Mutating a minibinder against an actinomycete superoxide dismutase

The target is superoxide dismutase from Actinomycetes, possibly a single domain of it: MAIISAYTLPGERVLPEGIAYSSAHGFYAGSIADGTIFRGSLDDELAQVWQPPGKDARTCVLGMAVHRDQWLVACGGETGHLFVYDMADSALVARRTVPAAKTLLNDVWTVGGAAFVTDSARPVLWRLPLGATPQAIGEPEVFADLSSAGANAFLNGITATADGTALLVAAQGTGTLWRVETASGAVEQVHLPEGCGFCADGLLLLGDRLLLGVVNETREGTIVFSLAAVALDAAARKAVPVGKWDDPRFDTPTTIALARRRLLVVNSQLTRAEPAAPFHVISMDLPPLP

The starting design is a helical minibinder of 82 residues: MDINLDELKKLIESLDDDSKKMKNFKKAFYSIMDELKENADDPEKLKKAKDKLIVLMQQYHPFLWVNGVDISPEDVKEILNQ

Co-folded model of the target and the binder:
């Protein structure tokens, strides 16, 4: 059986940003441009529109996360909306709006019966209780204050430790990484060596302690992208860089997901002056790890 | 949006640069501004510099927006056509 190396997202100006993977339902990619959500099978080169643009007042989609192979949680960016969809029948289960005037809901991770959402316009994490049924889905409230990350923290990618006791959050604006206790909301910085640039968009934990980030840097008007990996200590309070990889197929990568034993990487095309179809999620081998 | 390139430059100059991301943005922005000025008489190099500005402003649009600068990629193209 031939390995599919790229999945096409249909549309003329998709500009995909977020991705999530469910072993039961496939992968989901979201458009920052118009809020379309696509669904793909690992066995099909062409993904399909799953949620049409504009439906449910969804005009952009950034990060997404799967809850218990049942619900897809999607961030609505500057609209301040959070969407919960049933993955079995595509029905809207809930739409919530954070109670703040200016927000940029960027990324989300689900753990411990809740969704935790980074806000790039305010240095906070929002928490949305998910419950077991649609009727038990709560309201979003501020969970943690990450103002200690500094001015213009621009919180972005989020994931959790393997045991789910802490969240790991990228403060892309300052190039720092933060640990937030899932139970208490207690915040502390993950120690990185001096000079370690970890200005990450999407984050992905592999195994127990390997944290991947989609990182970028700007060099004299040119933006360079790579995958970077740090190894966490057992408590997720320290991290050391262990690798950095480019791929010639990268076309402004934003987020990544683990699908079985491969990485799915969203190519947004945001560094093209004229983005154009086709738009892809690429599939690559896991990087070689020390 | 009815601003010209000089007004854009002043708007960007007014932003606090007390974060790594803002410092990197401003450095790239000023480098492109210099490139536009230096290559005003070279159509090929001028076009490349204009494309660089469009890309930079597009990539940083969410970050600039949270900092009070709401200039879309289409606004940038319009500014560059003045």
């Amino acid at each position: 059986m031939a390995i599919i190396s790229a999945y096409t997202l249909p549309g003329e100006r998709v500009l995909p940003e977020g991705i999530a993977y469910s072993s039961a339902h496939g992968f989901y990619a979201g458009s920052i441009a118009d809020g379309t959500i696509f669904r793909g099978s690992l066995d099909d080169e062409l993904a399909q529109v799953w949620q049409p643009p504009g439906k449910d007042a969804r005009t952009c989609v950034l990060g997404m996360a799967v809850h218990r192979d049942q619900w897809l949680v999607a961030c609505g960016g500057e609209t301040g909306h959070l969407f919960v969809y049933d993955m079995a029948d595509s029905a809207l289960v809930a739409r919530r709006t954070v109670p703040a005037a200016k927000t940029l809901l960027n990324d989300v991770w689900t753990v411990g019966g809740a969704a935790f959402v980074t806000d790039s316009a305010r240095p906070v994490l929002w928490r949305l209780p998910l419950g077991a049924t649609p009727q038990a889905i709560g309201e979003p409230e501020v969970f943690a204050d990450l103002s200690s990350a500094g001015a213009n923290a621009f919180l972005n990618g989020i994931t959790a430790t393997a045991d789910g006791t802490a969240l790991l959050v990228a403060a892309q604006g300052t190039g720092t990484l933060w640990r937030v206790e899932t139970a208490s909301g207690a915040v502390e910085q993950v120690h990185l060596p001096e000079g370690c640039g970890f200005c990450a968009d999407g984050l992905l934990l592999l195994g127990d302690r390997l944290l991947l980030g989609v990182v970028n840097e700007t060099r004299e008007g040119t933006i360079v992208f790579s995958l970077a990996a740090v190894a966490l200590d057992a408590a997720a309070r320290k991290a050391v860089p262990v690798g950095k990889w480019d791929d010639p197929r990268f076309d402004t990568p934003t987020t990544i997901a683990l699908a079985r034993r491969r990485l799915l990487v969203v190519n947004s095309q945001l560094t093209r002056a004229e983005p154009a179809a086709p738009f892809h999620v690429i599939s690559m081998d896991l990087p070689p790890l020390p | 949006m009815d601003i010209n390139l000089d007004e854009l430059k002043k708007l960007i100059e007014s932003l606090d640069d007390d974060s790594k991301k803002m410092k990197n943005f401003k450095k790239a922005f000023y480098s492109i501004m210099d490139e536009l000025k230096e290559n005003a008489d070279d159509p090929e190099k001028l076009k490349k510099a204009k494309d660089k500005l469009i890309v930079l402003m597009q990539q940083y649009h969410p970050f600039l927006w949270v900092n009070g600068v709401d200039i879309s990629p289409e606004d940038v193209k319009e500014i560059l056509n003045q």

The site consists mostly of target loops. Binder helix 2 meets the target around Gly173, while helix 3 runs from the loop at Leu270 to Ala273, past Ile223, to Phe154 and Leu104. Helix 4 reaches the target's Glu274. Every structure and binding outcome here comes from prediction, and none from experiment.

The first candidate changes binder isoleucine 32 to valine, valine 55 to proline and asparagine 67 to tryptophan. Ile32 rests on target Gly221, Val55 lies against Thr271, Arg272 and Ala273, and Asn67 hydrogen bonds to Asn152. Predicted affinity is much lower, so the starting design stays. Val32 and Pro55 make little contact, and Trp67 leans on Asn152 without the hydrogen bond. Proline may distort helix 3, but the mutations cannot be judged separately.

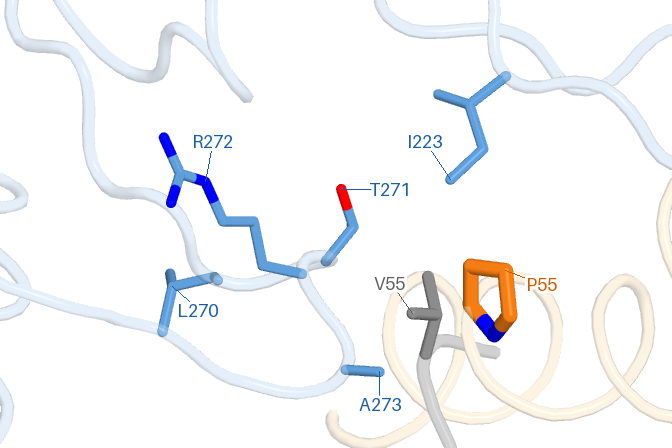
Valine 55 to proline near target Ile223 and Thr271, with the old side chain gray, the new one orange and target residues blue. Only one of the repeated predictions is pictured each time, with dashes for its possible hydrogen bonds; the text counts only contacts that most of the models share.

Next comes glutamine 58 to asparagine. In helix 3, Gln58 hydrogen bonds to the backbone of target Leu270 and Arg272. Predicted affinity is higher, and this becomes the best design so far. Asn58 bonds to the backbone of Thr271 and Arg272, and binder Lys77 gains a bond to that of target Ala273, although some contacts elsewhere are lost. The shorter amide may fit this loop more closely.

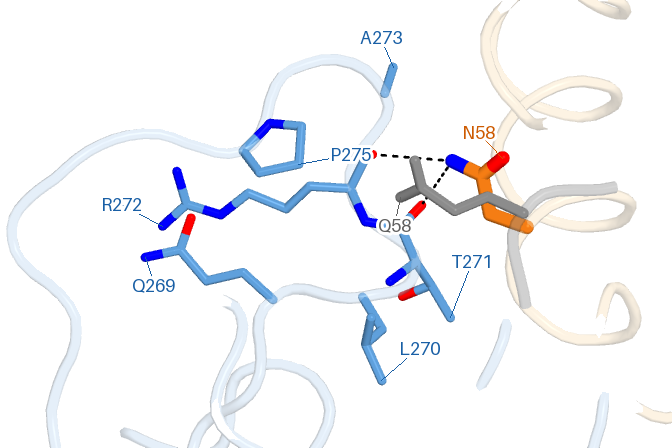
Glutamine 58 to asparagine, with target Leu270, Thr271 and Arg272.

Building on Asn58, a candidate changes tryptophan 65 to valine. This helix 3 residue lies against target Glu78 and Lys102, and its backbone hydrogen bonds to the latter. The mutation is predicted to be strongly deleterious and is dropped. Val65 only grazes those residues, probably because it is too short to reach them well.

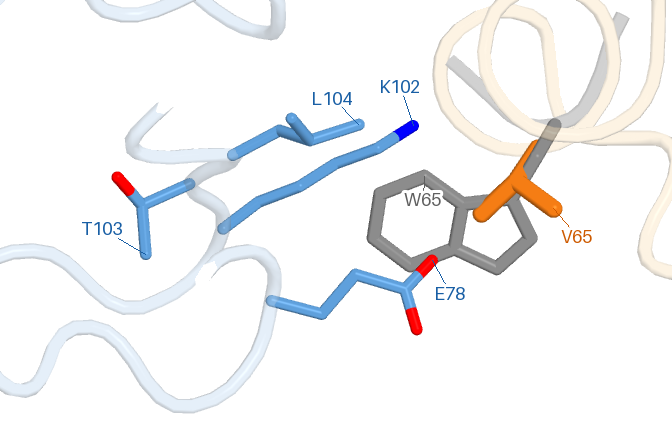
Tryptophan 65 to valine, with target Glu78 and Lys102.

Another candidate combines lysine 21 to proline, lysine 52 to asparagine and leucine 56 to serine. Lys21, in helix 2, shares a backbone hydrogen bond with target Gly173. In helix 3, Lys52 brushes target Glu220 and Gly221, and Leu56 has no lasting contact. Predicted affinity is far lower, and the set is discarded. The binder cannot be placed reliably, so contacts offer no explanation, though proline's lack of a backbone amide hydrogen could matter.

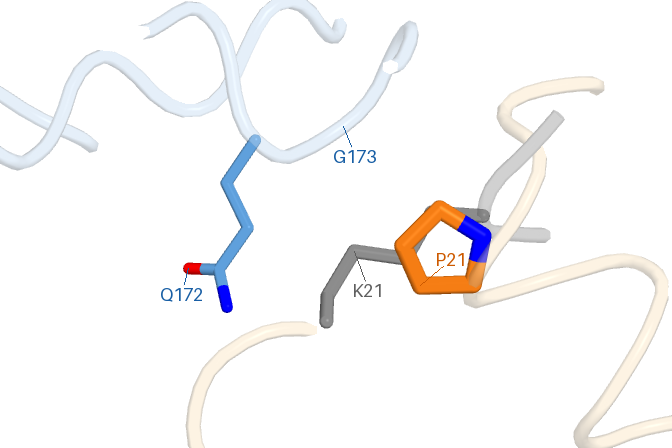
Lysine 21 to proline, with target Gln172 and Gly173.

The same residue beside target Gly173 then changes alone, lysine 21 to serine. This is predicted to be strongly deleterious, so lysine stays. Ser21 keeps the backbone bond and adds hydrogen bonds to the backbone of target Gln172 and Gly173. These contacts do not explain the loss, but lysine's long carbon chain may supply packing or helix stability that serine cannot.

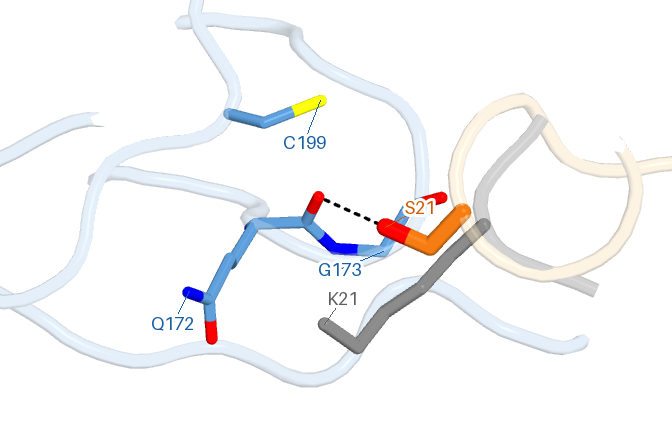
Lysine 21 to serine, with target Gln172, Gly173 and Cys199.

In helix 4, lysine 77 to glutamate replaces a residue that bonds to the backbone of target Ala273 and forms a salt bridge with Glu274. Predicted affinity is lower, and the mutation is not kept. Glu77 loses both interactions, and its negative charge is probably repelled by Glu274.

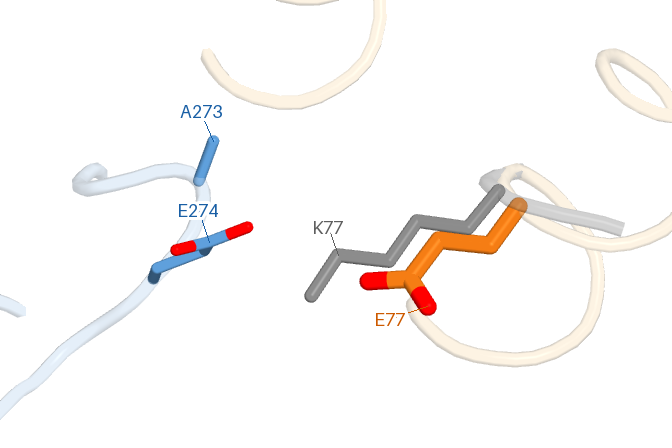
Lysine 77 to glutamate, with target Ala273 and Glu274.

Aspartate 18 to asparagine, isoleucine 54 to valine and phenylalanine 63 to isoleucine arrive together. The loop residue Asp18 skims target Ala151 and Asn152. In helix 3, Ile54 meets target Ala273, and Phe63 covers Asn152 and Phe154. With much lower predicted affinity, the candidate is set aside. Asn18 remains peripheral and Val54 still meets Ala273, while Ile63 retains only Phe154. Losing the ring is a plausible cause, though it is not isolated here.

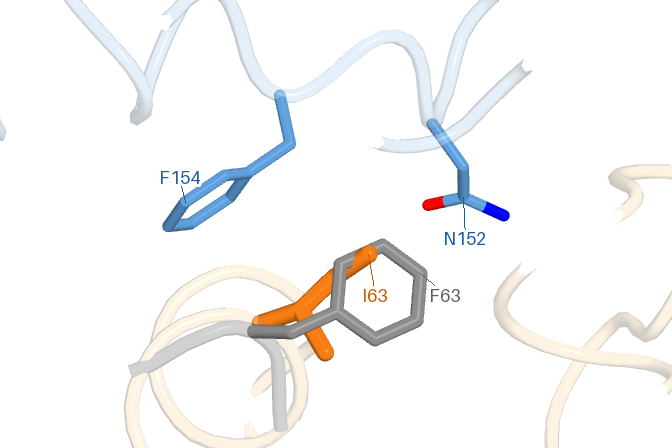
Phenylalanine 63 to isoleucine, with target Asn152 and Phe154.

The next set is isoleucine 32 to glutamate, isoleucine 54 to phenylalanine and valine 66 to alanine. In the best design so far, Ile32 has no stable contact, Ile54 touches target Ala273, and Val66 nestles among target Leu104, Ala121 and Phe154. The combination is predicted to be highly deleterious and is dropped. No dependable binding arrangement emerges. Alanine may underfill the hydrophobic patch, but either other mutation could contribute.

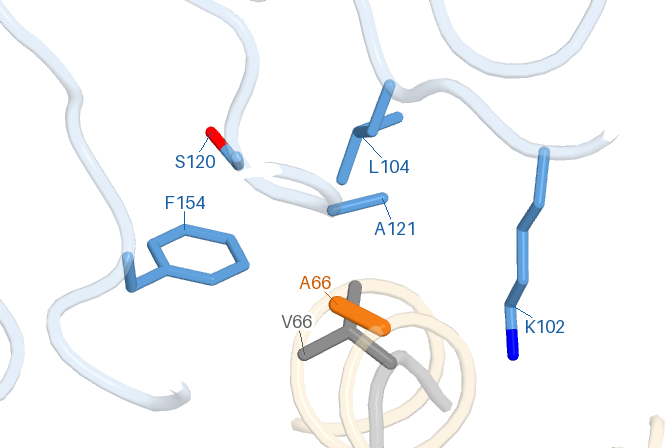
Valine 66 to alanine, with target Leu104, Ala121 and Phe154.

Serine 19 to aspartate alters a binder loop residue in light contact with target Ala151, Asn152, Gly173 and Thr174. Predicted affinity is lower, so serine remains. Asp19 settles against Asn152 and hydrogen bonds to it. The cost of stripping water from a charged group may outweigh that gain.

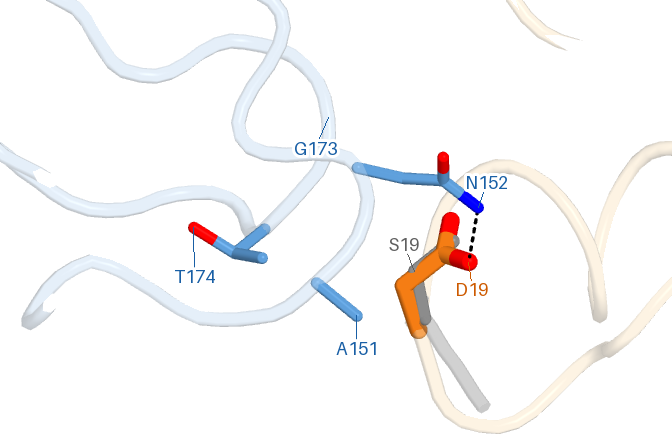
Serine 19 to aspartate, with target Ala151, Asn152, Gly173 and Thr174.

Valine 55 to alanine trims a helix 3 side chain that now rests on target Ile223. The mutation is predicted to be neutral and is not carried forward. Ala55 just reaches target Thr271, while binder Lys20 gains a backbone bond with target Gly173. Valine's bulk seems dispensable here.

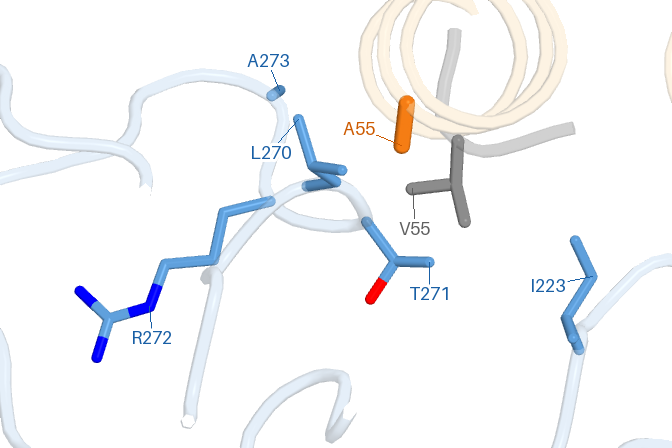
Valine 55 to alanine, with target Ile223 and Thr271.

Phenylalanine 63 to serine changes only the residue lying over target Asn152 and Phe154. Predicted affinity is far lower, and phenylalanine is retained. Ser63 makes no persistent contact, and the binder shifts, parting Lys21 from target Gly173 and Val66 from target Ala121. The ring appears to hold the wider interface in position.

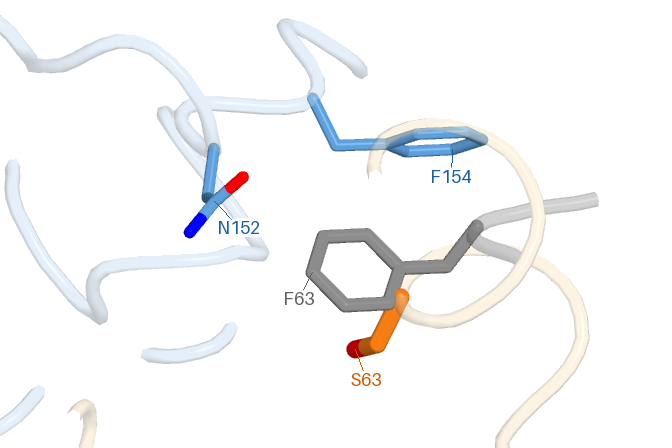
Phenylalanine 63 to serine, with target Asn152 and Phe154.

Lysine 21 to methionine returns to the helix 2 residue paired with target Gly173. It is predicted to be beneficial and joins Asn58 in the best design so far. Met21 preserves the backbone bond and also presses against target Phe154 and Gln172. Binder Asp17 and Lys20 gain hydrogen bonds to target Asn152 and Gly173, respectively. A long, uncharged side chain likely suits this aromatic neighborhood, offering reach that serine and proline lack.

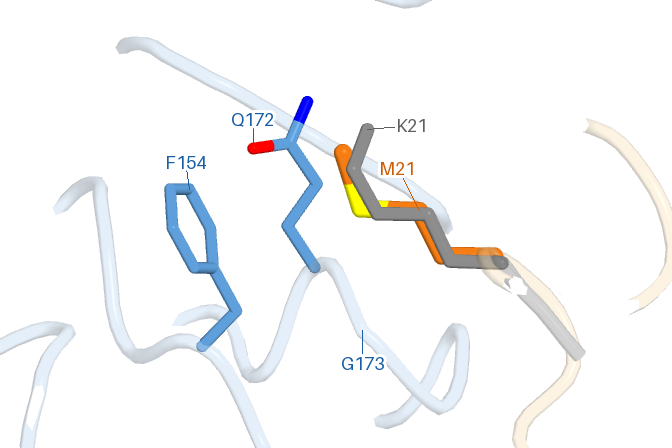
Lysine 21 to methionine, with target Phe154, Gln172 and Gly173.

On that background, helix 3 receives valine 55 to tyrosine, phenylalanine 63 to valine and valine 66 to alanine. Val55 contacts target Ile223, Phe63 contacts Asn152 and Phe154, and Val66 contacts Leu104, Ala121 and Phe154. Predicted affinity is much lower, and none is kept. The binder's placement is too uncertain to read contacts from, but shrinking both side chains beside Phe154 may be responsible.

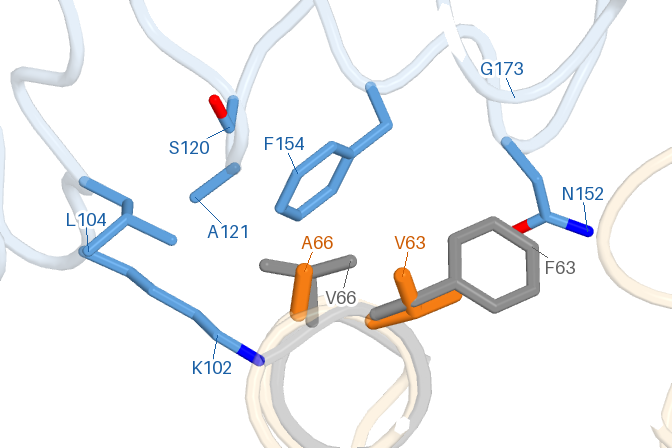
Valine 66 to alanine and phenylalanine 63 to valine, with target Leu104, Ala121, Asn152 and Phe154.

Aspartate 17 to asparagine affects a binder loop residue that touches and hydrogen bonds to target Asn152. Predicted affinity is about the same, so aspartate stays. Asn17 has no consistent contact, which suggests that this bond contributes little.

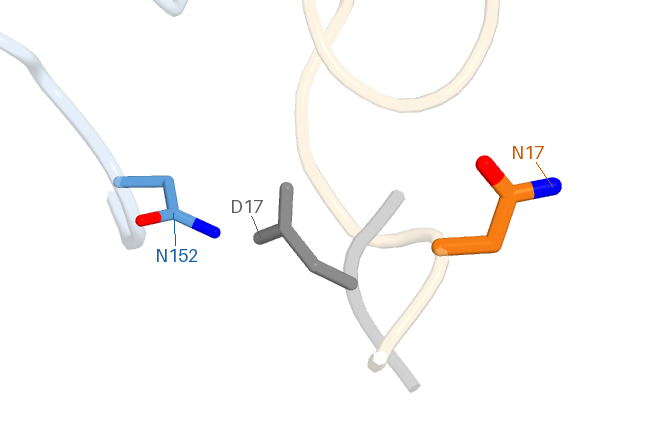
Aspartate 17 to asparagine, with target Asn152.

A further candidate joins serine 31 to phenylalanine, valine 55 to alanine and glutamine 59 to leucine. Ser31, in helix 2, has no regular partner on the target. In helix 3, Val55 meets target Ile223, and Gln59 lies against Ile223, Phe225 and Thr271. Predicted affinity is higher, and all three are carried forward. Phe31 reaches target Glu220, Ala55 sits on Thr271, and Leu59 keeps glutamine's partners. Binder Asn58 trades its bond to the Thr271 backbone for one to Leu270, and Asp17 leaves target Asn152. Leucine plausibly suits the largely nonpolar patch, but no single mutation can be credited, and Ala55 alone was predicted to be neutral earlier.

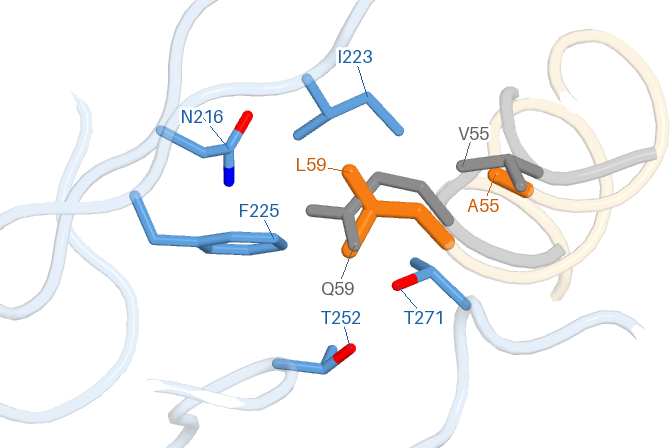
Glutamine 59 to leucine and valine 55 to alanine, with target Ile223, Phe225 and Thr271.

Tryptophan 65 to lysine replaces the ring now resting on target Glu78, Lys102 and Thr103. The mutation is predicted to be neutral, and tryptophan stays. Lys65 forms a salt bridge with Glu78, while binder Val66 loses contact with target Leu104. The charge pair may make up for lost packing, which valine at position 65 could not do.

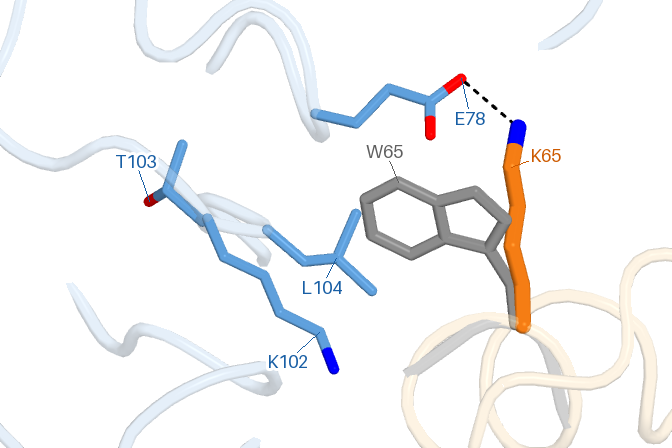
Tryptophan 65 to lysine, with target Glu78, Lys102 and Thr103.

The best design overall carries Met21, Phe31, Ala55, Asn58 and Leu59, and its predicted affinity is much higher than that of the starting design: MDINLDELKKLIESLDDDSKMMKNFKKAFYFIMDELKENADDPEKLKKAKDKLIALMNLYHPFLWVNGVDISPEDVKEILNQ

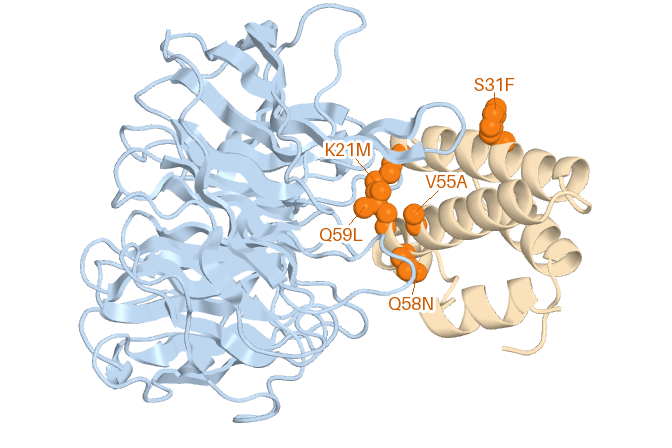
The final complex, with the target pale blue, the binder pale orange and side chains that differ from the start as orange spheres.

Against this target, the predictions favor a hydrophobic cluster around its Phe154, built from an aromatic ring at binder position 63, a long nonpolar side chain at 21 and probably valine at 66, which is never varied alone. The backbone at binder positions 20 and 21 pairs with target Gly173. Along the target loop from Leu270 to Glu274, they favor a short amide at binder position 58 and a positive charge at 77. Position 65 accepts either tryptophan's broad surface or lysine's salt bridge. Position 55 can be small, and alanine there is favored in combination with phenylalanine at 31 and leucine at 59.

The predictions argue against serine at 21 or 63, valine at 65, a negative charge at 19 or 77 and, less certainly, proline in the interface helices. They also show that an added hydrogen bond is not enough by itself to raise predicted affinity.